User: The target is a bacterial SnoaL-like polyketide cyclase: MTNKELIKSFFYEGYGNKNYNFVLEHVAKDYVDHSPAGARSNEDAVGILKCVSNMFEGMNVEIMDIFEENGMVATRVKYDAIHAGECMGIQATGRHITFEALENFKIENGKIVESWGYWPNKEIEQLLQL

The starting antibody Fv is: VH: QVQLQESGPGLVKPSETLSLTCTVSGFSSGFYFYHWVRQAPGKGLEWLGVIWQDGDAIYNTPFTSRLTISVDTSKNQFSLKLSSVTAADTAVYYCARRAVGGDLHWGQGTLVTVSS VL: EIVLTQSPDFQSVTPKEKVTITCRASQSIRNSLHWYQQKPDQSPKLLIKHASTLESGIPSRFSGSGSGTDFTLTINSLEAEDAATYYCQQRYEYPWTFGQGTKLEIK

Predicted structure:
Amino acid sequence: MTNKELIKSFFYEGYGNKNYNFVLEHVAKDYVDHSPAGARSNEDAVGILKCVSNMFEGMNVEIMDIFEENGMVATRVKYDAIHAGECMGIQATGRHITFEALENFKIENGKIVESWGYWPNKEIEQLLQL
Amino acid sequence: QVQLQESGPGLVKPSETLSLTCTVSGFSSGFYFYHWVRQAPGKGLEWLGVIWQDGDAIYNTPFTSRLTISVDTSKNQFSLKLSSVTAADTAVYYCARRAVGGDLHWGQGTLVTVSS
Amino acid sequence: EIVLTQSPDFQSVTPKEKVTITCRASQSIRNSLHWYQQKPDQSPKLLIKHASTLESGIPSRFSGSGSGTDFTLTINSLEAEDAATYYCQQRYEYPWTFGQGTKLEIK
């Protein structure tokens, strides 16, 4: 599996299919997430995905851009979902939301070992408050 | 600030079930992992198991047949049941919780004595 | 299961001295090693996380080092309140395990 294929599979399996065993197998046990969520293990990564699954229903993920150099995969990803659970202190609204995020992944020996992910949290919060 | 408090009987008869509840106070947002750890008098720390917020539990190998950990997020509580206890199960029992990317916050511990 | 072996089991120390406690893992746990202090009748208190990161609120005289299988907790210039039992813990995989503990006493 190429590094790009691994990252595509991570998005589709983790967010789309809720295949958390795929995440446990392909994210390093001591994974470091440099985003505000701050995961420090593959279990933490699953915890984040479960948190997202509780907030958003019917999540569809589309990779808009994907590039690789020297074991680093850079992505721009479009998310499309229904706000179905508490998010940012805001109770479920039932609104359909769409947003894009940027995330880079460092891959070693077929596993994600580090990532830098930036969701547009201020814009998401504004969409939920409409 | 988050606080954890163990509660339950301090004395349990041999062959019966030890049952403890941990109540978490304070605002809780996010995904959590709920742990139980015990310490026999004068001995070291022994990890018993974890339950994930959505009900997935993992137990330390010696306890897989006797231990049940459960969580009720609507009450901010998680619990431990240890069946068929003996004097070897006498210990201080600690509950602990951590968030994704975070560290354990520990309860004060409660002594449970297994005796006739 | 990953076994953690601490050394020494017990040490009597003089205030102001440097103290070193070691923890050896039976297999590589990379940097997933954490150090706790426990005083009598208290719950464990986190000192060092991820081998070398000092927990917020812990005095700078405490430090951690190492990776893989060999780890060290250091107390520079021991103070009287540092008399306690110290445990290493790995979080690399389940079951989580603790070292057997190192008890420090003041001479």
């Amino acid at each position: 599996m190429t590094n790009k294929e691994l990252i595509k599979s991570f998005f589709y399996e983790g967010y789309g299919n809720k295949n958390y065993n795929f995440v446990l197998e392909h994210v390093a046990k001591d994974y470091v997430d440099h985003s505000p969520a701050g995961a420090r293990s593959n279990e933490d990564a699953v915890g984040i995905l479960k948190c997202v699954s509780n907030m958003f229903e019917g999540m569809n993920v589309e990779i808009m851009d994907i590039f690789e150099e020297n074991g680093m995969v850079a992505t721009r990803v479009k998310y499309d979902a229904i706000h179905a659970g508490e998010c940012m202190g805001i109770q479920a609204t039932g609104r359909h939301i769409t947003f894009e995020a940027l995330e880079n992944f460092k891959i070693e020996n077929g596993k994600i070992v580090e990532s830098w992910g930036y969701w547009p949290n201020k814009e998401i919060e504004q969409l939920l408050q409409l | 600030q988050v606080q954890l408090q163990e509660s339950g009987p301090g004395l349990v008869k041999p062959s019966e079930t030890l049952s403890l509840t941990c109540t978490v106070s304070g605002f809780s947002s996010g995904f959590y992992f709920y742990h139980w750890v015990r310490q026999a008098p004068g001995k070291g720390l022994e990890w018993l198991g974890v339950i994930w917020q959505d009900g997935d539990a993992i137990y330390n190998t010696p306890f897989t047949s006797r231990l049940t950990i459960s969580v009720d997020t609507s009450k901010n509580q998680f619990s431990l049941k240890l069946s068929s206890v003996t004097a070897a199960d006498t210990a201080v029992y600690y509950c602990a919780r951590r968030a994704v990317g975070g560290d354990l916050h520990w309860g004060q511990g409660t002594l449970v004595t297994v005796s006739s | 299961e990953i076994v953690l072996t601490q050394s020494p089991d017990f040490q009597s120390v003089t205030p102001k001295e440097k103290v070193t406690i070691t923890c050896r893992a039976s297999q590589s746990i990379r940097n997933s090693l954490h150090w706790y202090q426990q005083k009598p009748d208290q719950s464990p208190k986190l000192l060092i996380k991820h081998a070398s990161t000092l927990e917020s609120g812990i005095p700078s005289r405490f430090s951690g080092s190492g990776s893989g299988t060999d780890f060290t907790l250091t107390i520079n210039s021991l103070e009287a309140e540092d008399a306690a039992t110290y445990y290493c813990q790995q979080r690399y995989e389940y079951p989580w395990t603790f070292g057997q503990g190192t008890k420090l006493e003041i001479k």

Where do they meet?

Model: The heavy chain covers the target helix bearing Glu43, Asp44 and Lys50, while the light chain reaches Glu43 and the loop residues Lys29, Asp30 and Arg40. H: and L: mark the antibody's chains, target residues have no prefix, and numbering runs sequentially along each chain. All structures and binding outcomes here are computed predictions, not measurements.

User: Is there any binding benefit from H: tryptophan 52 to leucine with L: asparagine 31 to lysine?

Model: None, the pair is a predicted liability. H:Trp52 rests against Glu43, Val46 and Lys50, whereas leucine reaches only Lys50. L:Lys31 loses the asparagine's faint contacts with Asp30 and Arg40, and L:Tyr94 loses its hydrogen bond to Glu43. The start remains the working design.

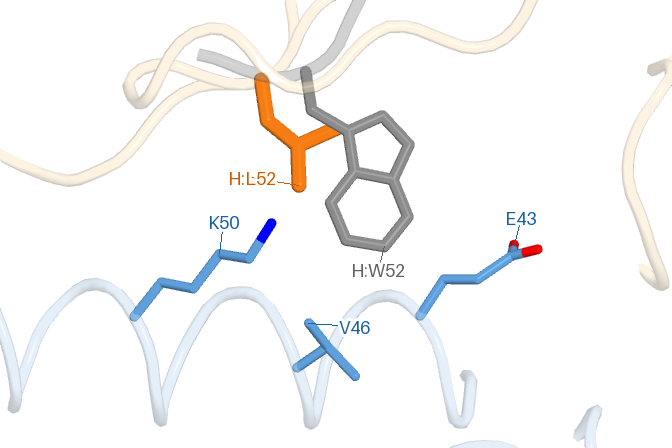
H: tryptophan 52 to leucine beside Glu43, Val46 and Lys50, with the old side chain gray, the new one orange and target residues blue. Dashes in these pictures mark polar contacts in a single prediction; the text follows the consensus of the predictions, so the two can differ.

User: Do H: phenylalanine 31 to glutamate, H: aspartate 56 to asparagine and L: tyrosine 94 to phenylalanine reduce affinity?

Model: Yes, predicted affinity falls sharply, and the variant has no reliable placement. The substitutions remove a ring lying on Gly47, Lys50 and Cys51, a charge paired with Lys50, and a hydroxyl near Glu43. Any of these losses could contribute.

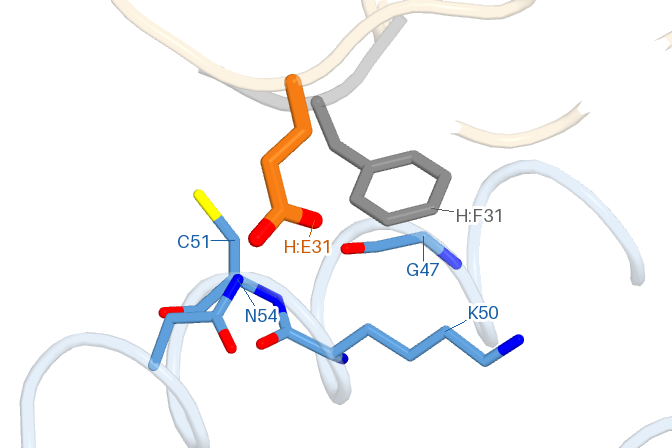
H: phenylalanine 31 to glutamate, overlaid on the working design's pose, near Gly47, Lys50 and Cys51.

User: Is complex formation favoured or disfavoured by H: tryptophan 52 to tyrosine with L: histidine 50 to glutamate?

Model: Strongly disfavoured in the prediction. The tryptophan covers part of the helix, and L:His50 hydrogen-bonds to Arg40. Tyrosine stays aromatic and glutamate could pair with arginine, but the modelled complex is too uncertain to explain the drop.

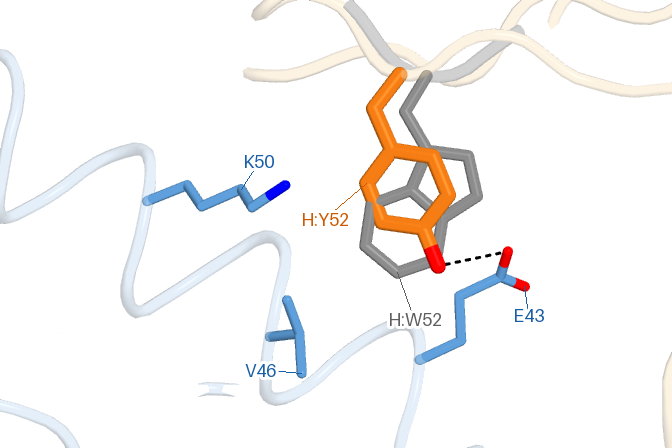
H: tryptophan 52 to tyrosine beside Glu43, Val46 and Lys50.

User: How does H: aspartate 103 to glutamate with L: serine 32 to methionine rank against the working design?

Model: Above it in predicted binding, so both substitutions carry forward. L:Ser32 only grazes Asp30, while the longer, flexible methionine settles against Lys29 and Asp30. Neither acid at H:103 makes lasting contact. The added packing is the likelier cause, though the pair is not separated.

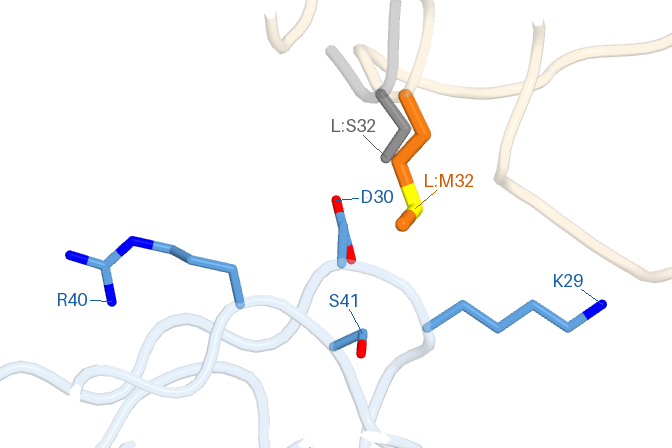
L: serine 32 to methionine near Lys29, Asp30 and Arg40.

User: Does binding gain from H: tryptophan 52 to phenylalanine with L: tyrosine 94 to phenylalanine?

Model: No, they are a large predicted liability. H:Phe52 keeps contact with Lys50 but gives up Glu43 and Val46. L:Phe94 still touches Glu43 but lacks the hydroxyl to hydrogen-bond with it. Both look conservative, yet each removes an interaction and offers no replacement.

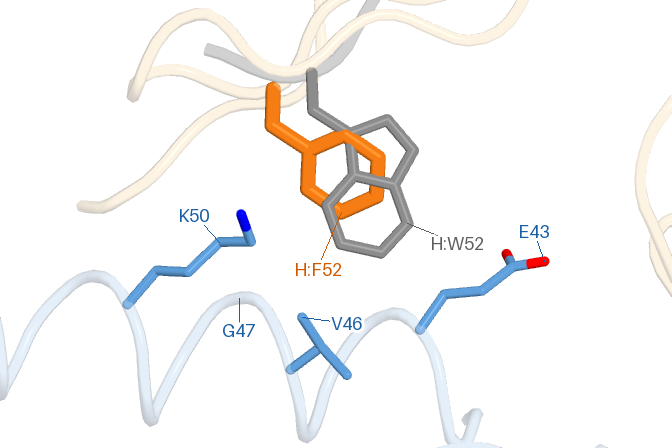
H: tryptophan 52 to phenylalanine beside Glu43, Val46 and Lys50.

User: Is affinity reduced by H: aspartate 56 to asparagine, H: arginine 98 to serine and H: glycine 101 to histidine?

Model: Yes, computed affinity drops steeply, with no dependable pose. In the working design, H:Asp56 pairs with Lys50, H:Arg98 with Glu43 and Asp44, and the H:Gly101 backbone hydrogen-bonds to Asp44. Neutral replacements cannot form those salt bridges, which plausibly contributes.

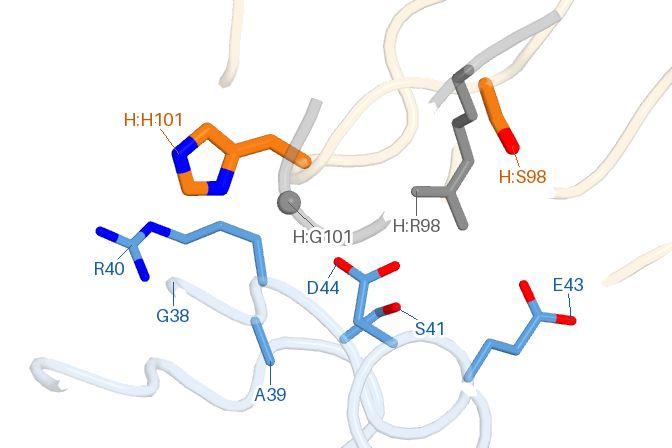
H: glycine 101 to histidine and H: arginine 98 to serine, overlaid on the working design's pose, near Arg40, Glu43 and Asp44.

User: Do H: arginine 98 to tyrosine, H: glycine 101 to serine and L: tyrosine 92 to arginine favour or disfavour the complex?

Model: They heavily disfavour it in the prediction, leaving its geometry uncertain. Tyrosine cannot replace the positive charge facing Glu43 and Asp44, and serine may alter the backbone that bonds to Asp44. L:Tyr92 leans on Lys29, where an arginine could be repelled.

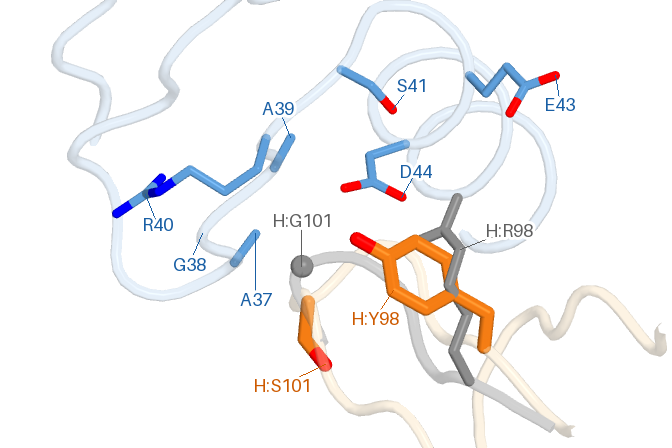
H: arginine 98 to tyrosine and H: glycine 101 to serine, overlaid on the working design's pose, near Arg40, Glu43 and Asp44.

User: Where does the variant with L: arginine 30 to lysine, L: asparagine 31 to aspartate and L: tyrosine 92 to glutamate rank?

Model: Below the working design in modelled binding. L:Lys30 preserves the salt bridge to Asp30. L:Asp31 gains one to Arg40 but sits near the like charge of Asp30. L:Glu92 only brushes Lys29, where tyrosine packs, and L:Met32 loses that residue too. Repulsion and lost packing may outweigh the new pairing.

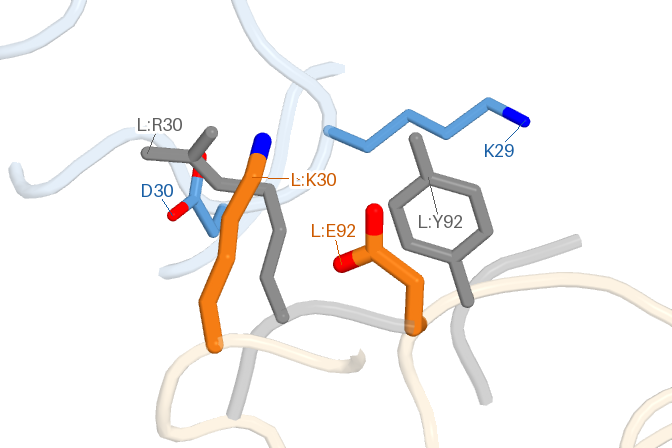
L: arginine 30 to lysine and L: tyrosine 92 to glutamate beside Lys29 and Asp30.

User: Any binding benefit from H: glycine 102 to glutamate with L: tyrosine 94 to histidine?

Model: Yes, a predicted benefit, and both join the working design. L:His94 keeps the hydrogen bond to Glu43, though without tyrosine's packing. H:102 makes no stable contact before or after, and H:Arg98 loses its salt bridge to Glu43. These contacts do not explain the gain.

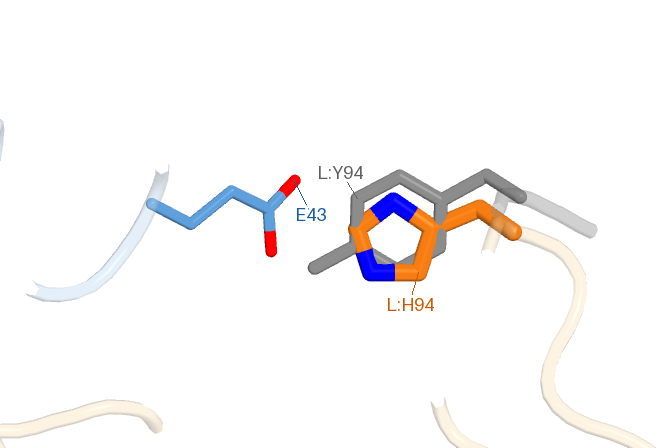
L: tyrosine 94 to histidine beside Glu43.

User: Does H: tryptophan 52 to glutamate with L: methionine 32 to alanine lower affinity?

Model: Yes, predicted affinity is much lower. H:Glu52 trades the ring's packing for a salt bridge to Lys50, but also brings negative charge close to Glu43. L:Ala32 loses the methionine's hold on Lys29 and Asp30. Either may be costly, despite new contacts from H:Phe33 and H:Arg98 to Glu43 and from L:Tyr92 to Asp30.

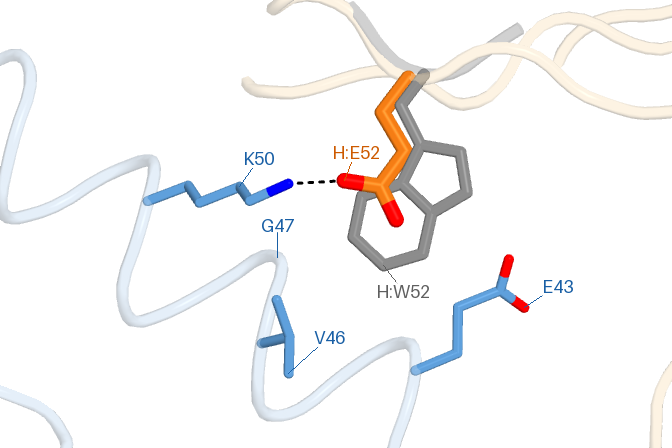
H: tryptophan 52 to glutamate beside Glu43, Val46 and Lys50.

User: Is the complex favoured or disfavoured by H: phenylalanine 31 to threonine, L: arginine 30 to lysine and L: methionine 32 to proline?

Model: Greatly disfavoured, as modelled. H:Thr31 touches Cys51 instead of covering Gly47 and Lys50, L:Pro32 lets go of Lys29 and Asp30, and H:Gly101 loses its bond to Asp44. L:Lys30 retains the Asp30 pairing and H:Phe33 gains contact with Glu43, apparently too little to compensate.

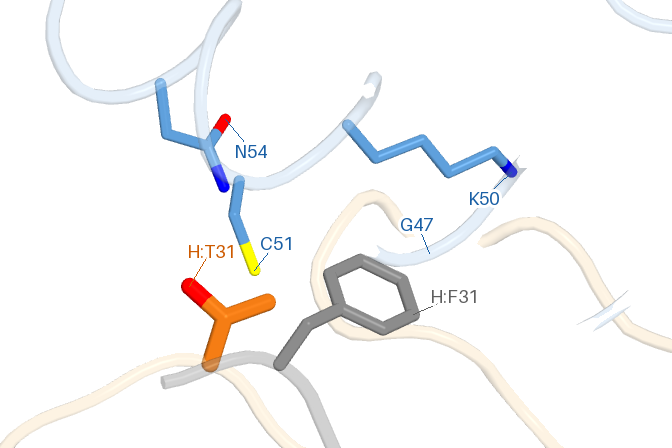
H: phenylalanine 31 to threonine near Gly47, Lys50 and Cys51.

User: How should H: phenylalanine 33 to asparagine with L: methionine 32 to arginine be ranked?

Model: Far below the working design in predicted binding. L:Arg32 leaves Lys29 and hydrogen-bonds to the backbones of Asp30, Tyr31 and Arg40. H:Asn33 loses the ring's light touch on Glu43 and Asp44, H:Trp52 loses Glu43 and Val46, and H:Phe31 exchanges Gly47 for Cys51. New hydrogen bonds seemingly cannot offset disturbed packing along the helix.

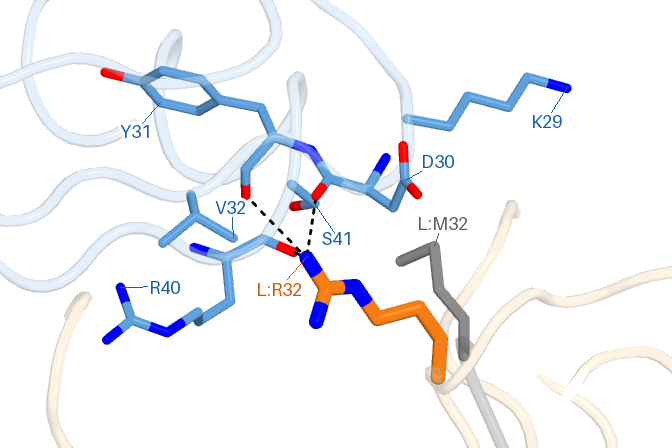
L: methionine 32 to arginine near Lys29, Asp30, Tyr31 and Arg40.

User: Does binding benefit from H: aspartate 56 to glutamate with H: glycine 101 to arginine?

Model: No, the pair is a computed liability. H:Glu56 maintains the Lys50 salt bridge. H:Arg101 keeps the backbone bond to Asp44 and adds packing against Ala37 and Arg40, but L:His50 loses contact with Arg40. Placing two positive arginines close together may be the cost.

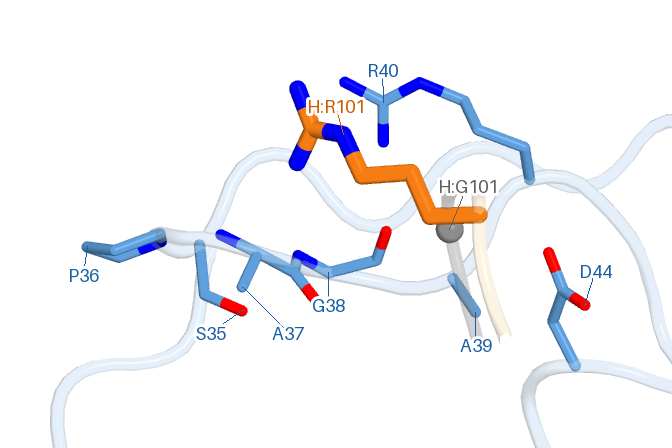
H: glycine 101 to arginine near Ala37, Arg40 and Asp44.

User: Do H: tyrosine 32 to leucine, H: tryptophan 52 to aspartate and L: arginine 91 to glutamine reduce affinity?

Model: No, they raise predicted affinity, and all three are kept. H:Asp52 replaces the ring's packing with a salt bridge to Lys50. Being shorter than glutamate, it may do so without repelling Glu43. H:Phe33 now packs against Glu43, H:Phe31 reaches Cys51, and H:Asp54 swaps its Lys50 salt bridge for a hydrogen bond to Asn54. H:32 and L:91 make no persistent target contact in either form, but could help indirectly.

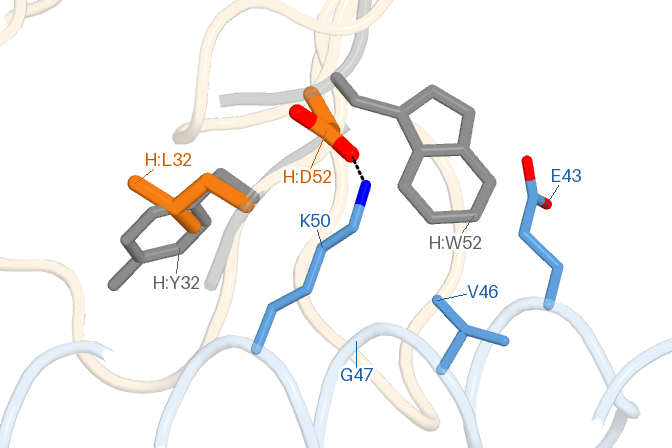
H: tryptophan 52 to aspartate and H: tyrosine 32 to leucine, shown with Glu43, Val46 and Lys50.

User: Does H: arginine 98 to glutamate with H: valine 100 to isoleucine favour or disfavour complex formation?

Model: It is predicted to disfavour it. H:Arg98 pairs with both Glu43 and Asp44 in the working design, while glutamate engages neither, and H:Phe33 also loses Glu43. H:Ile100 covers Ala39, Asp44, Gly47 and Ile48 just as valine does, so the charge reversal is the likelier cause.

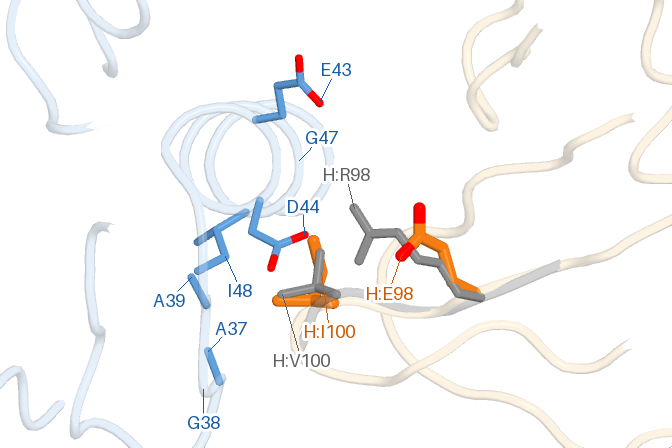
H: valine 100 to isoleucine and H: arginine 98 to glutamate near Ala39, Glu43, Asp44 and Ile48.

User: Which design is best overall?

Model: The one carrying H:Leu32, H:Asp52, H:Glu102, H:Glu103, L:Met32, L:Gln91 and L:His94. Its predicted binding is far better than the start's, and its interface is confidently modelled.

Its sequence is: VH: QVQLQESGPGLVKPSETLSLTCTVSGFSSGFLFYHWVRQAPGKGLEWLGVIDQDGDAIYNTPFTSRLTISVDTSKNQFSLKLSSVTAADTAVYYCARRAVGEELHWGQGTLVTVSS VL: EIVLTQSPDFQSVTPKEKVTITCRASQSIRNMLHWYQQKPDQSPKLLIKHASTLESGIPSRFSGSGSGTDFTLTINSLEAEDAATYYCQQQYEHPWTFGQGTKLEIK

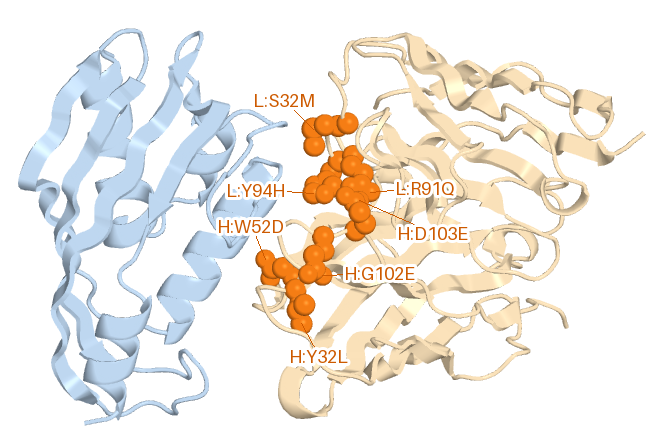
The whole final complex, with the target pale blue, the binder pale orange and side chains that differ from the start as orange spheres.

User: What does this target want from a binder?

Model: The predictions favour matched charges around close packing, although grouped substitutions leave each position's role an inference. On the helix, that means short acids at H:52 and H:56 for Lys50, H:Asp54 for Asn54, and H:Arg98 for Glu43 and Asp44. Aromatic rings at H:31 and H:33 and a branched hydrophobic side chain at H:100 supply the packing. A hydrogen-bond donor at L:94 serves Glu43, and the H:Gly101 backbone serves Asp44.

At the loops, they favour L:Met32 and L:Tyr92 against Lys29, an acid at L:93 for that lysine, a positive charge at L:30 for Asp30, and L:His50 beside Arg40. They disfavour giving up packing or hydrogen bonds without replacement, and placing like charges beside Asp30, Arg40 or Glu43, even when the same side chain gains another contact.